The target was a bacterial DUF3892 domain-containing protein.

Target sequence: MAVRIICINKSEGYHENPHEAVSYYGWENEMTKERGRTDRVTMVKFMKEGGSAYVTDRFEKKVYCQVKKSSRGTEFLQTTSDGRLTNNLLELLECR

Starting nanobody, numbered sequentially along the chain: QVQLVESGGGLVQAGGSLRLSCAASGSLYIIVRMGWYRQAPGKQRELVATINSRGSINYADSVKGRFTISRDNAKNTVYLQMNSLKPEDTAVYYCRHLVLRPSGLASYWGQGTQVTVSS

Co-folded model of the target and the binder:
């Protein structure tokens, strides 16, 4: 049971780590297509409790997220592919 | 709303087995973790077993090797196979789902099913 991340919202201002700018993750239930938007702190908790989140690339492949922590201690979601960190979340459109 | 319905409880002799089921129905949100808890009269509710959406399982020490948690994702159902039952396992057994809703994380509980193990 996973969510597909479909959009993000970014806070304004300077952020040393661009992932710290994400304030909300917009998601879709992959089975029911119901949608929600959840703040970063709550989404991190969702992941730590065993939740699963991914982004779909243009080839319809799932790129899964992990929880990562910046040097300043802020936790966020970041995609991984083939064991490497990627920035697919940052390329998403703003949630309406 | 998510509604959880437990079944499979009952009276059984020590050494016997029971299989509990917990079926989820209603508006299906993202289920993060499913689990079984139990509460004996006059005692606090305690964790028995959990399984999360990644398949990671955790058991209370008192049930390891005797109880098995499993799930059927197609049916949105979680099971607890209870073998080698002891009188100390007598309790009301509750199903719990931790769920991501649009408004955030929430827990849902079933009404409970009684398990009574006679000596």
């Amino acid at each position: 049971m996973a969510v597909r991340i479909i959009c993000i919202n970014k806070s304004e201002g300077y952020h040393e780590n661009p992932h710290e700018a994400v304030s909300y993750y917009g998601w879709e239930n992959e089975m029911t297509k119901e949608r929600g938007r959840t703040d970063r702190v709550t989404m991190v908790k969702f992941m730590k409790e065993g939740g699963s989140a991914y982004v779909t690339d243009r080839f319809e492949k799932k790129v899964y997220c992990q929880v990562k922590k910046s040097s300043r201690g802020t936790e966020f979601l970041q995609t991984t592919s083939d064991g490497r960190l990627t920035n697919n979340l940052l390329e998403l459109l703003e949630c309406r | 709303q998510v509604q959880l319905v437990e079944s499979g409880g009952g009276l059984v002799q020590a050494g016997g087995s029971l299989r509990l089921s917990c079926a989820a129905s209603g508006s299906l949100y993202i289920i993060v973790r499913m689990g079984w808890y139990r509460q004996a009269p006059g005692k606090q509710r305690e964790l028995v077993a959990t399984i999360n959406s990644r398949g990671s399982i955790n058991y209370a020490d008192s049930v390891k090797g005797r109880f098995t948690i499993s799930r059927d994702n197609a049916k949105n159902t979680v099971y607890l196979q209870m073998n080698s039952l002891k009188p100390e396992d007598t309790a009301v057994y509750y199903c719990r789902h931790l769920v991501l809703r649009p408004s955030g994380l929430a827990s849902y509980w079933g009404q409970g099913t009684q398990v009574t193990v006679s000596s």

All structures and outcomes described here were computed, and none was measured experimentally.

## Step 1: Position 105

The binder received proline in place of Leu105, a CDR3 residue that lay against the target's helical Lys45 and Phe46. This was predicted to be strongly deleterious relative to the starting design, which remained the reference. No reliable binding mode emerged. Proline probably could not match leucine's reach, and may also have distorted the loop.

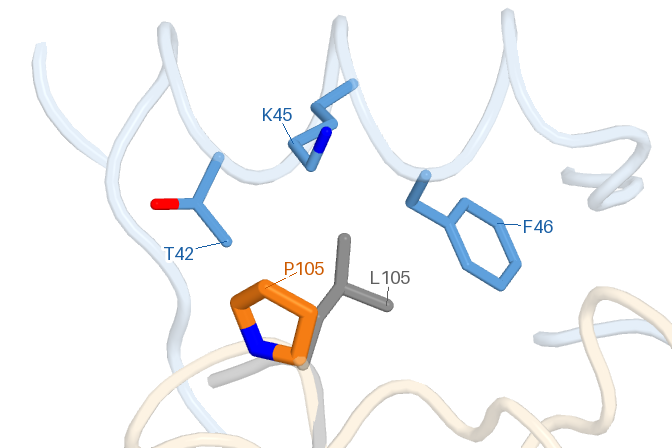
Proline in place of Leu105, overlaid on the reference pose near target Thr42, Lys45 and Phe46, with the old side chain gray, the new one orange and target residues blue. Dashes in these pictures mark polar contacts in a single prediction; the discussion ignores those that don't recur across predictions.

## Step 2: CDR1 and CDR2

This step put threonine in place of Leu28, arginine in place of Ile31, phenylalanine in place of Val32 and tryptophan in place of Arg54. Leu28 and Ile31 had only grazed the target, whereas Val32 met its Phe46, Glu49 and Gly50, and Arg54 its Gly50 and Gly51 backbone. The set was predicted to be deleterious and was dropped.

The binder shifted: Arg31 reached target Met31, Phe32 met Met1 and Met31, and Trp54 met Ser52. Binder Arg96 gained a salt bridge to target Glu49, but Ile30 and Ser53 lost contacts. The larger side chains may not have fitted the original arrangement.

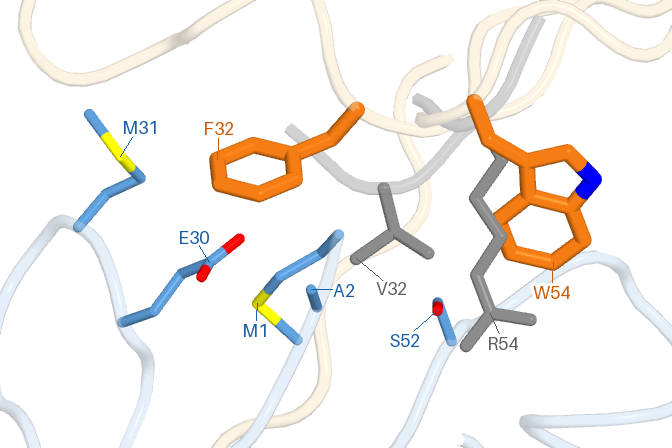
Phenylalanine in place of Val32 and tryptophan in place of Arg54, with the old binder overlaid on the new pose, near target Met1, Ala2, Glu30, Met31 and Ser52.

## Step 3: Positions 28, 53, 54 and 98

The binder took methionine in place of Leu28, threonine in place of Ser53, isoleucine in place of Arg54 and glutamate in place of Leu98. Ser53 and Arg54 had hydrogen-bonded to the target backbone at Gly50 and Gly51, and Leu98 had rested on target Glu49. Predicted to be strongly deleterious, the variant was discarded. Its placement was uncertain, and repulsion between Glu98 and Glu49 was one possible cause.

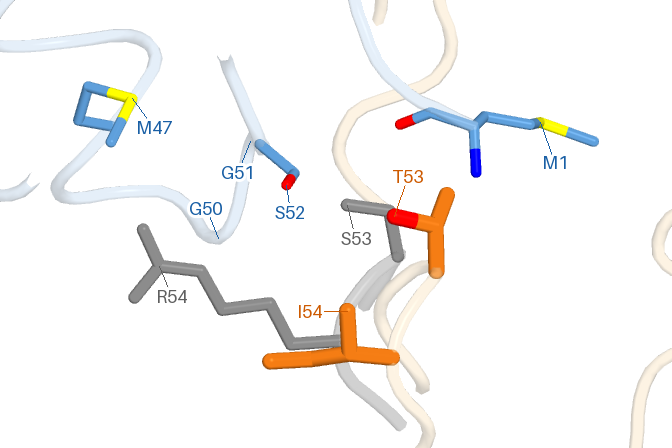
Threonine in place of Ser53 and isoleucine in place of Arg54, overlaid on the reference pose near target Met1, Met47, Gly50, Gly51 and Ser52.

## Step 4: All three loops

Phenylalanine was introduced in place of Leu28, methionine in place of Arg33, arginine in place of Ser53 and isoleucine in place of Leu100. Arg33 had formed a salt bridge with target Glu49, and Leu100 had nestled against target Trp27, Met43 and Phe46. The combination was predicted to be strongly deleterious, leaving the reference unchanged. No dependable complex resulted. Losing the charge pair or reshaping the hydrophobic contact could each have contributed.

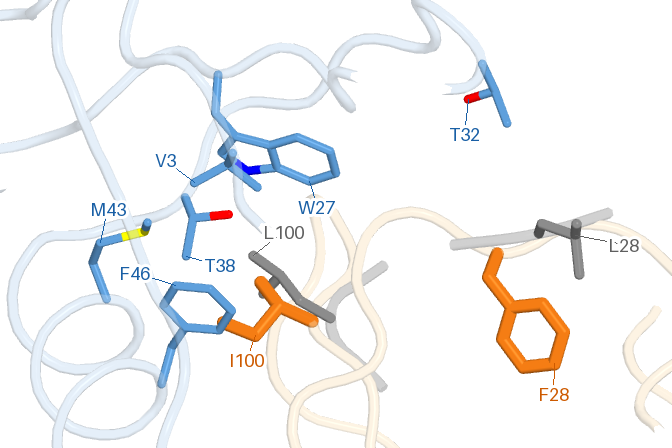
Isoleucine in place of Leu100 and phenylalanine in place of Leu28, overlaid on the reference pose near target Val3, Trp27, Thr32, Thr38, Met43 and Phe46.

## Step 5: Position 98

Tyrosine in place of the binder's Leu98 altered the CDR3 contact with target Glu49. The substitution was predicted to be highly deleterious and was not kept. The binder had no well-defined position, perhaps because the site could not accommodate a rigid aromatic ring.

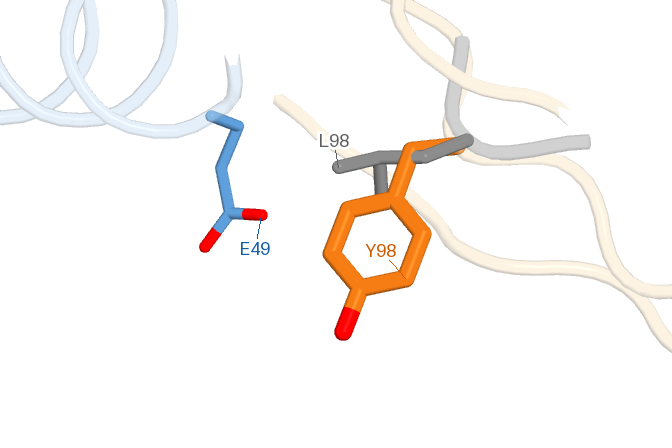
Tyrosine in place of Leu98, beside target Glu49.

## Step 6: Position 52

In CDR2, histidine was placed where Asn52 had touched target Gly50. A deleterious effect was predicted, so asparagine stayed. His52 formed a hydrogen bond to the backbone of target Glu49, a gain that did not explain the outcome.

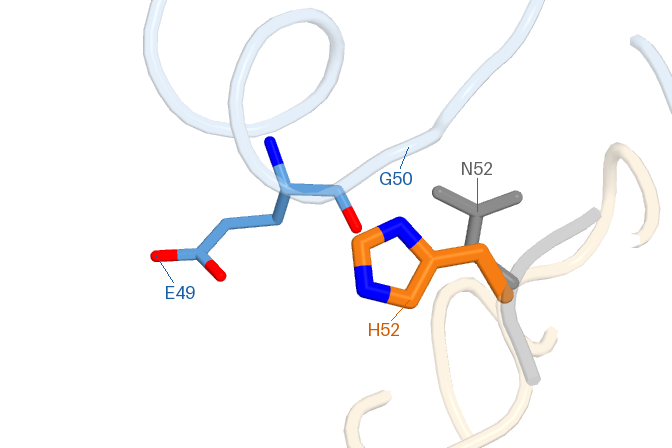
Histidine in place of Asn52, near target Glu49 and Gly50.

## Step 7: Position 100

The binder received valine in place of Leu100, which had contacted target Trp27, Met43 and Phe46. This was predicted to be strongly deleterious and was set aside. No trustworthy pose was obtained. Valine is shorter and branches next to the backbone, so it probably filled this hydrophobic site poorly, as the similarly branched isoleucine may have in step 4.

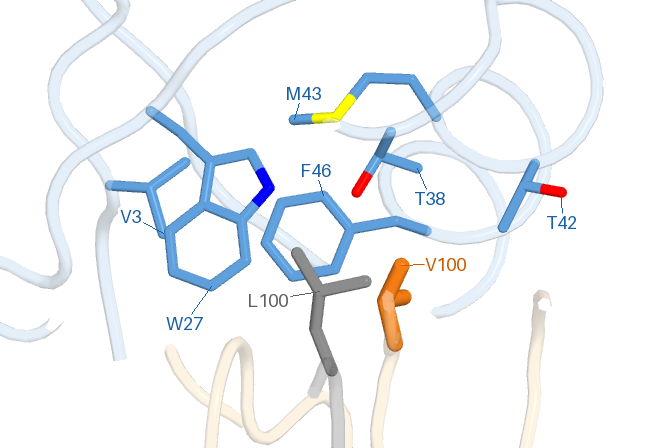
Valine in place of Leu100, among target Val3, Trp27, Thr38, Thr42, Met43 and Phe46.

## Step 8: Positions 28, 98, 104 and 105

This variant carried phenylalanine in place of Leu28, methionine in place of Leu98, arginine in place of Gly104 and tryptophan in place of Leu105. Gly104 had brushed target Thr42, while Leu98 and Leu105 lay along the same helix. The prediction was strongly deleterious, and the reference stood. The binding mode was unresolved, possibly because added bulk crowded the helix.

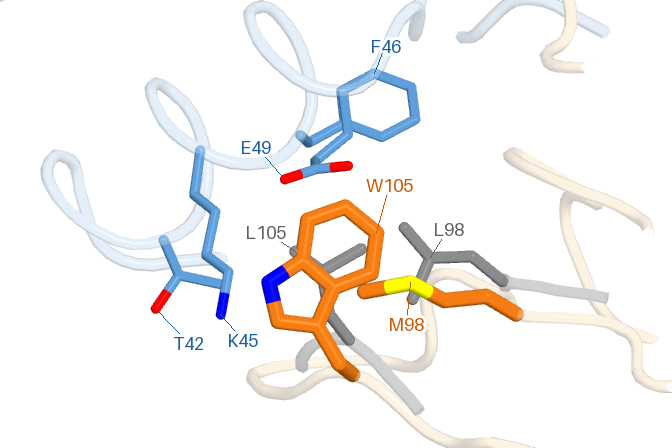
Tryptophan in place of Leu105 and methionine in place of Leu98, near target Thr42, Lys45, Phe46 and Glu49.

## Step 9: Positions 32, 53, 100 and 105

The substitutions were methionine in place of Val32, lysine in place of Ser53, glutamate in place of Leu100 and glutamine in place of Leu105. The valine and both leucines had all touched target Phe46. Together the changes were predicted to be strongly deleterious, and none was retained. The binder could not be placed with confidence, plausibly because polar groups suited that aromatic surface poorly.

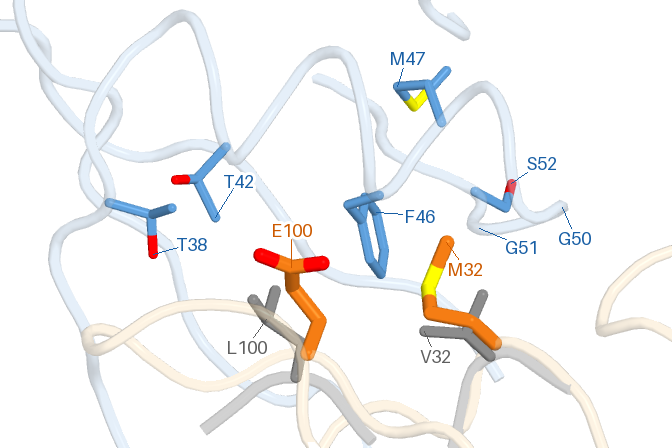
Glutamate in place of Leu100 and methionine in place of Val32, overlaid on the reference pose near target Thr38, Thr42, Phe46, Met47, Gly50, Gly51 and Ser52.

## Step 10: Position 54

Serine was tested in place of the binder's Arg54, which had lain on target Gly50 and hydrogen-bonded to the Gly51 backbone. It was predicted to be deleterious and was rejected. Ser54 only skimmed Gly50, and binder Val32 also lost contact with that residue. Serine was probably too short to hold this loop.

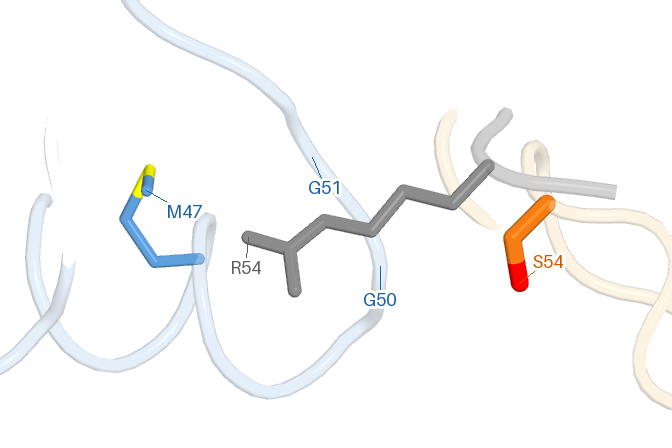
Serine in place of Arg54, near target Met47, Gly50 and Gly51.

## Step 11: Position 33

Lysine in place of Arg33 changed the CDR1 partner in the salt bridge to target Glu49. This was predicted to be beneficial, and the variant became the reference. Lys33 kept the salt bridge. Its slimmer tip may have fitted better, although the contacts revealed no clear reason.

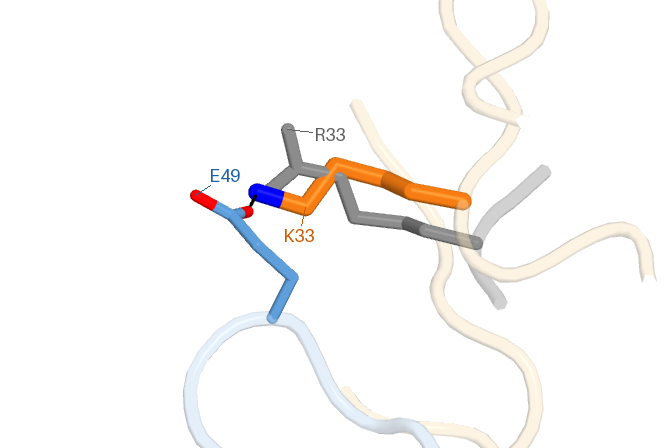
Lysine in place of Arg33, beside target Glu49.

## Step 12: Position 30

CDR1 received phenylalanine in place of Ile30, which in the reference touched target Met1, Val3, Asn29 and Phe46. The substitution was predicted to be strongly beneficial and was carried forward.

Phe30 kept those partners and added target Ala2. Binder Ser53 gained a backbone hydrogen bond with target Met1, framework Asn73 also reached Met1, and Leu100 gained contact with Met43, while Val32 and Arg54 each lost an interaction with Gly50. The ring probably filled this largely nonpolar site better and helped settle the target's N-terminus against the binder.

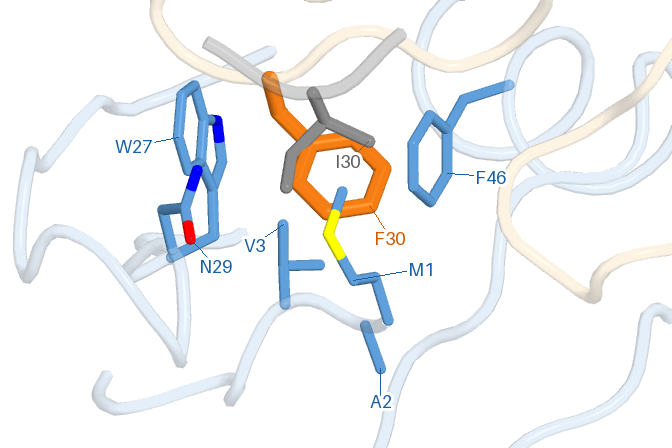
Phenylalanine in place of Ile30, among target Met1, Ala2, Val3, Trp27, Asn29 and Phe46.

## Step 13: Position 104

Serine was introduced in place of the binder's Gly104, at the margin of target Thr42. The effect was predicted to be neutral, and glycine was kept. Ser104 remained peripheral, which may explain the tolerance, though binder Pro102 gained a backbone hydrogen bond to target Thr38.

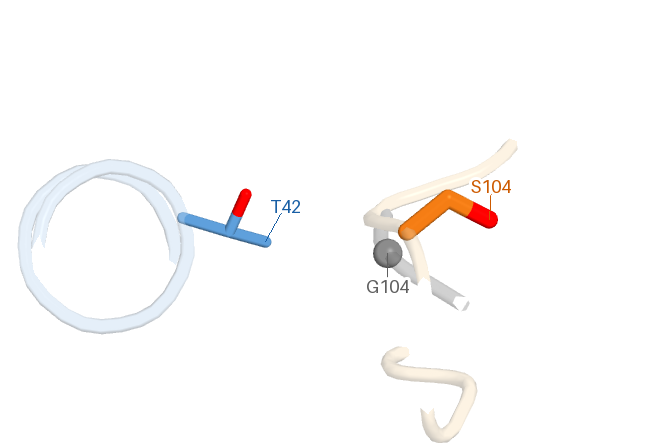
Serine in place of Gly104, beside target Thr42.

## Step 14: CDR2 and CDR3

The binder took alanine in place of Ser53, leucine in place of Ile57, glutamine in place of Arg101 and alanine in place of Ser107. Ser53 had hydrogen-bonded to target Met1 and Gly50, and Arg101 to Thr38; the others made no lasting contact. Predicted to be neutral, the set was not adopted.

Ala53 kept the backbone bond to Met1, but the bonds from positions 53 and 101 to Gly50 and Thr38 disappeared, as did Leu100's contact with Met43. A new backbone bond between binder Arg54 and target Gly50 may have compensated.

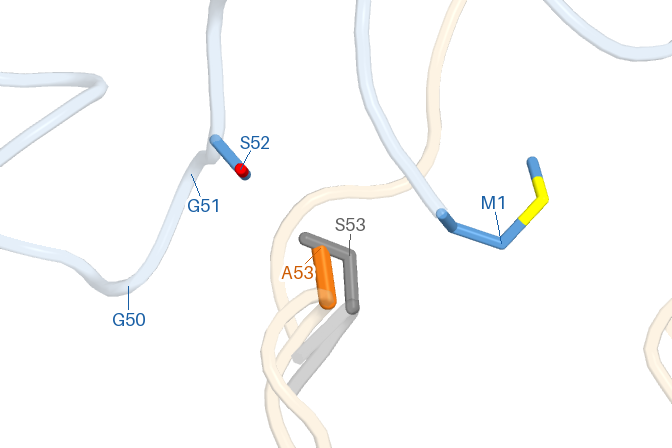
Alanine in place of Ser53, near target Met1, Gly50, Gly51 and Ser52.

## Step 15: Positions 52, 103, 106 and 107

This step combined aspartate in place of Asn52, threonine in place of Ser103, aspartate in place of Ala106 and alanine in place of Ser107. Only Asn52 had steadily touched the target, at Gly50. The group was predicted to be beneficial and formed the new reference. Asp52 stayed on Gly50, the other three remained without stable contacts, and binder Val32 lost target Glu49. The contacts therefore neither explained the gain nor singled out a substitution.

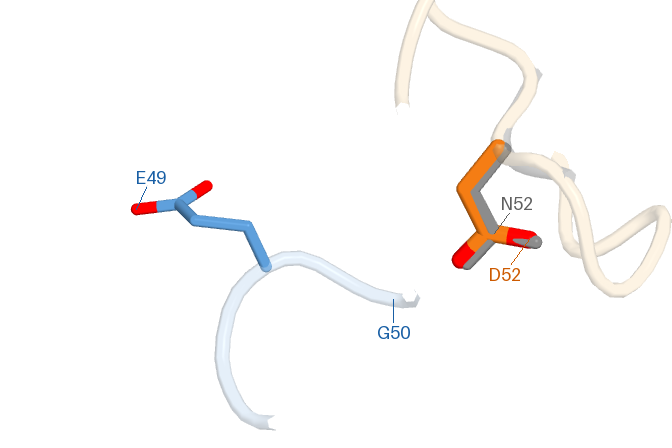
Aspartate in place of Asn52, near target Glu49 and Gly50.

## Step 16: Positions 29, 34, 53 and 101

The binder received glycine in place of Tyr29, glutamine in place of Met34, alanine in place of Ser53 and glutamine in place of Arg101. Tyr29 had lain against target Trp27 and bonded through its backbone to Asn29. Met34 had no regular partner, and Ser53 and Arg101 made the bonds described in step 14. A deleterious result was predicted, and the reference was retained.

Gly29 made backbone bonds to target Asn29 and Glu34 but left Trp27, and binder Phe30 lost Trp27 and Asn29. Ala53 and Gln101 lost their hydrogen bonds, although Val32 regained Glu49 and Gly50. Because the alanine and Gln101 had been tolerated in step 14, suspicion fell on the missing tyrosine ring or on Gln34.

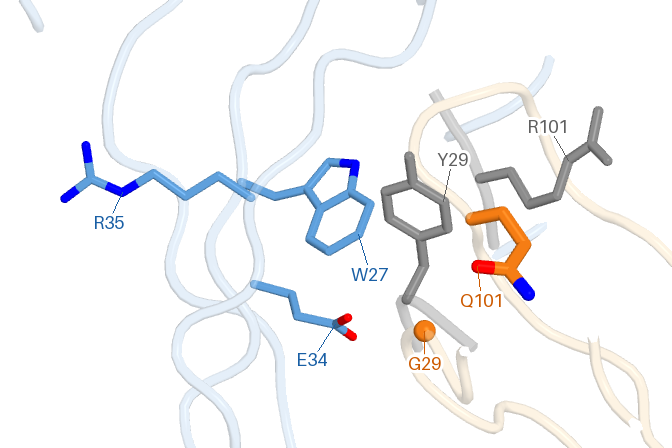
Glycine in place of Tyr29 and glutamine in place of Arg101, near target Trp27, Glu34 and Arg35.

## The resulting design

The best design came from step 15 and carried Phe30, Lys33, Asp52, Thr103, Asp106 and Ala107. It was predicted to be far better than the start, with a confidently modelled interface.

Final sequence: QVQLVESGGGLVQAGGSLRLSCAASGSLYFIVKMGWYRQAPGKQRELVATIDSRGSINYADSVKGRFTISRDNAKNTVYLQMNSLKPEDTAVYYCRHLVLRPTGLDAYWGQGTQVTVSS

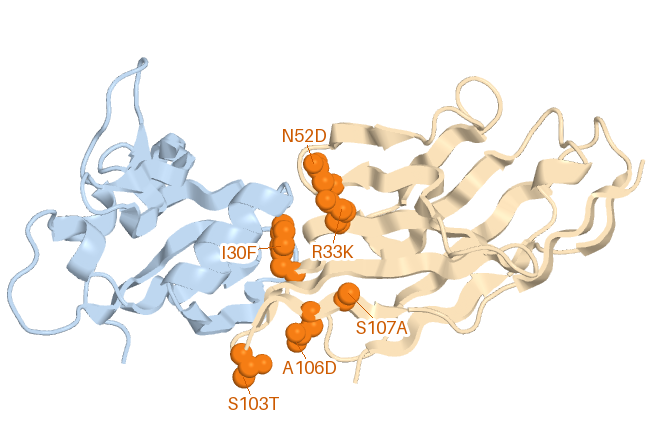
The whole final complex, with the target pale blue, the binder pale orange and side chains that differ from the start as orange spheres.

## What the predictions favored

The predictions favored hydrophobic coverage of target Trp27, Phe46 and the N-terminal residues. On the binder, this meant phenylalanine at position 30 and leucine at 100, supported by Tyr29, Val32 and Leu105. Target Glu49 was best matched by lysine at binder position 33, with Leu98 alongside. At the target's Gly50–Gly51 loop, the long, hydrogen-bonding Arg54 was preferred, and only small residues at binder position 53 appeared in variants that held up.

The substitutions to avoid, each deleterious alone, were valine at 100, proline at 105, tyrosine at 98, serine at 54 and histidine at 52. Polar residues facing target Phe46 and added bulk at binder position 32 also appeared unfavorable, but were tested only in combinations.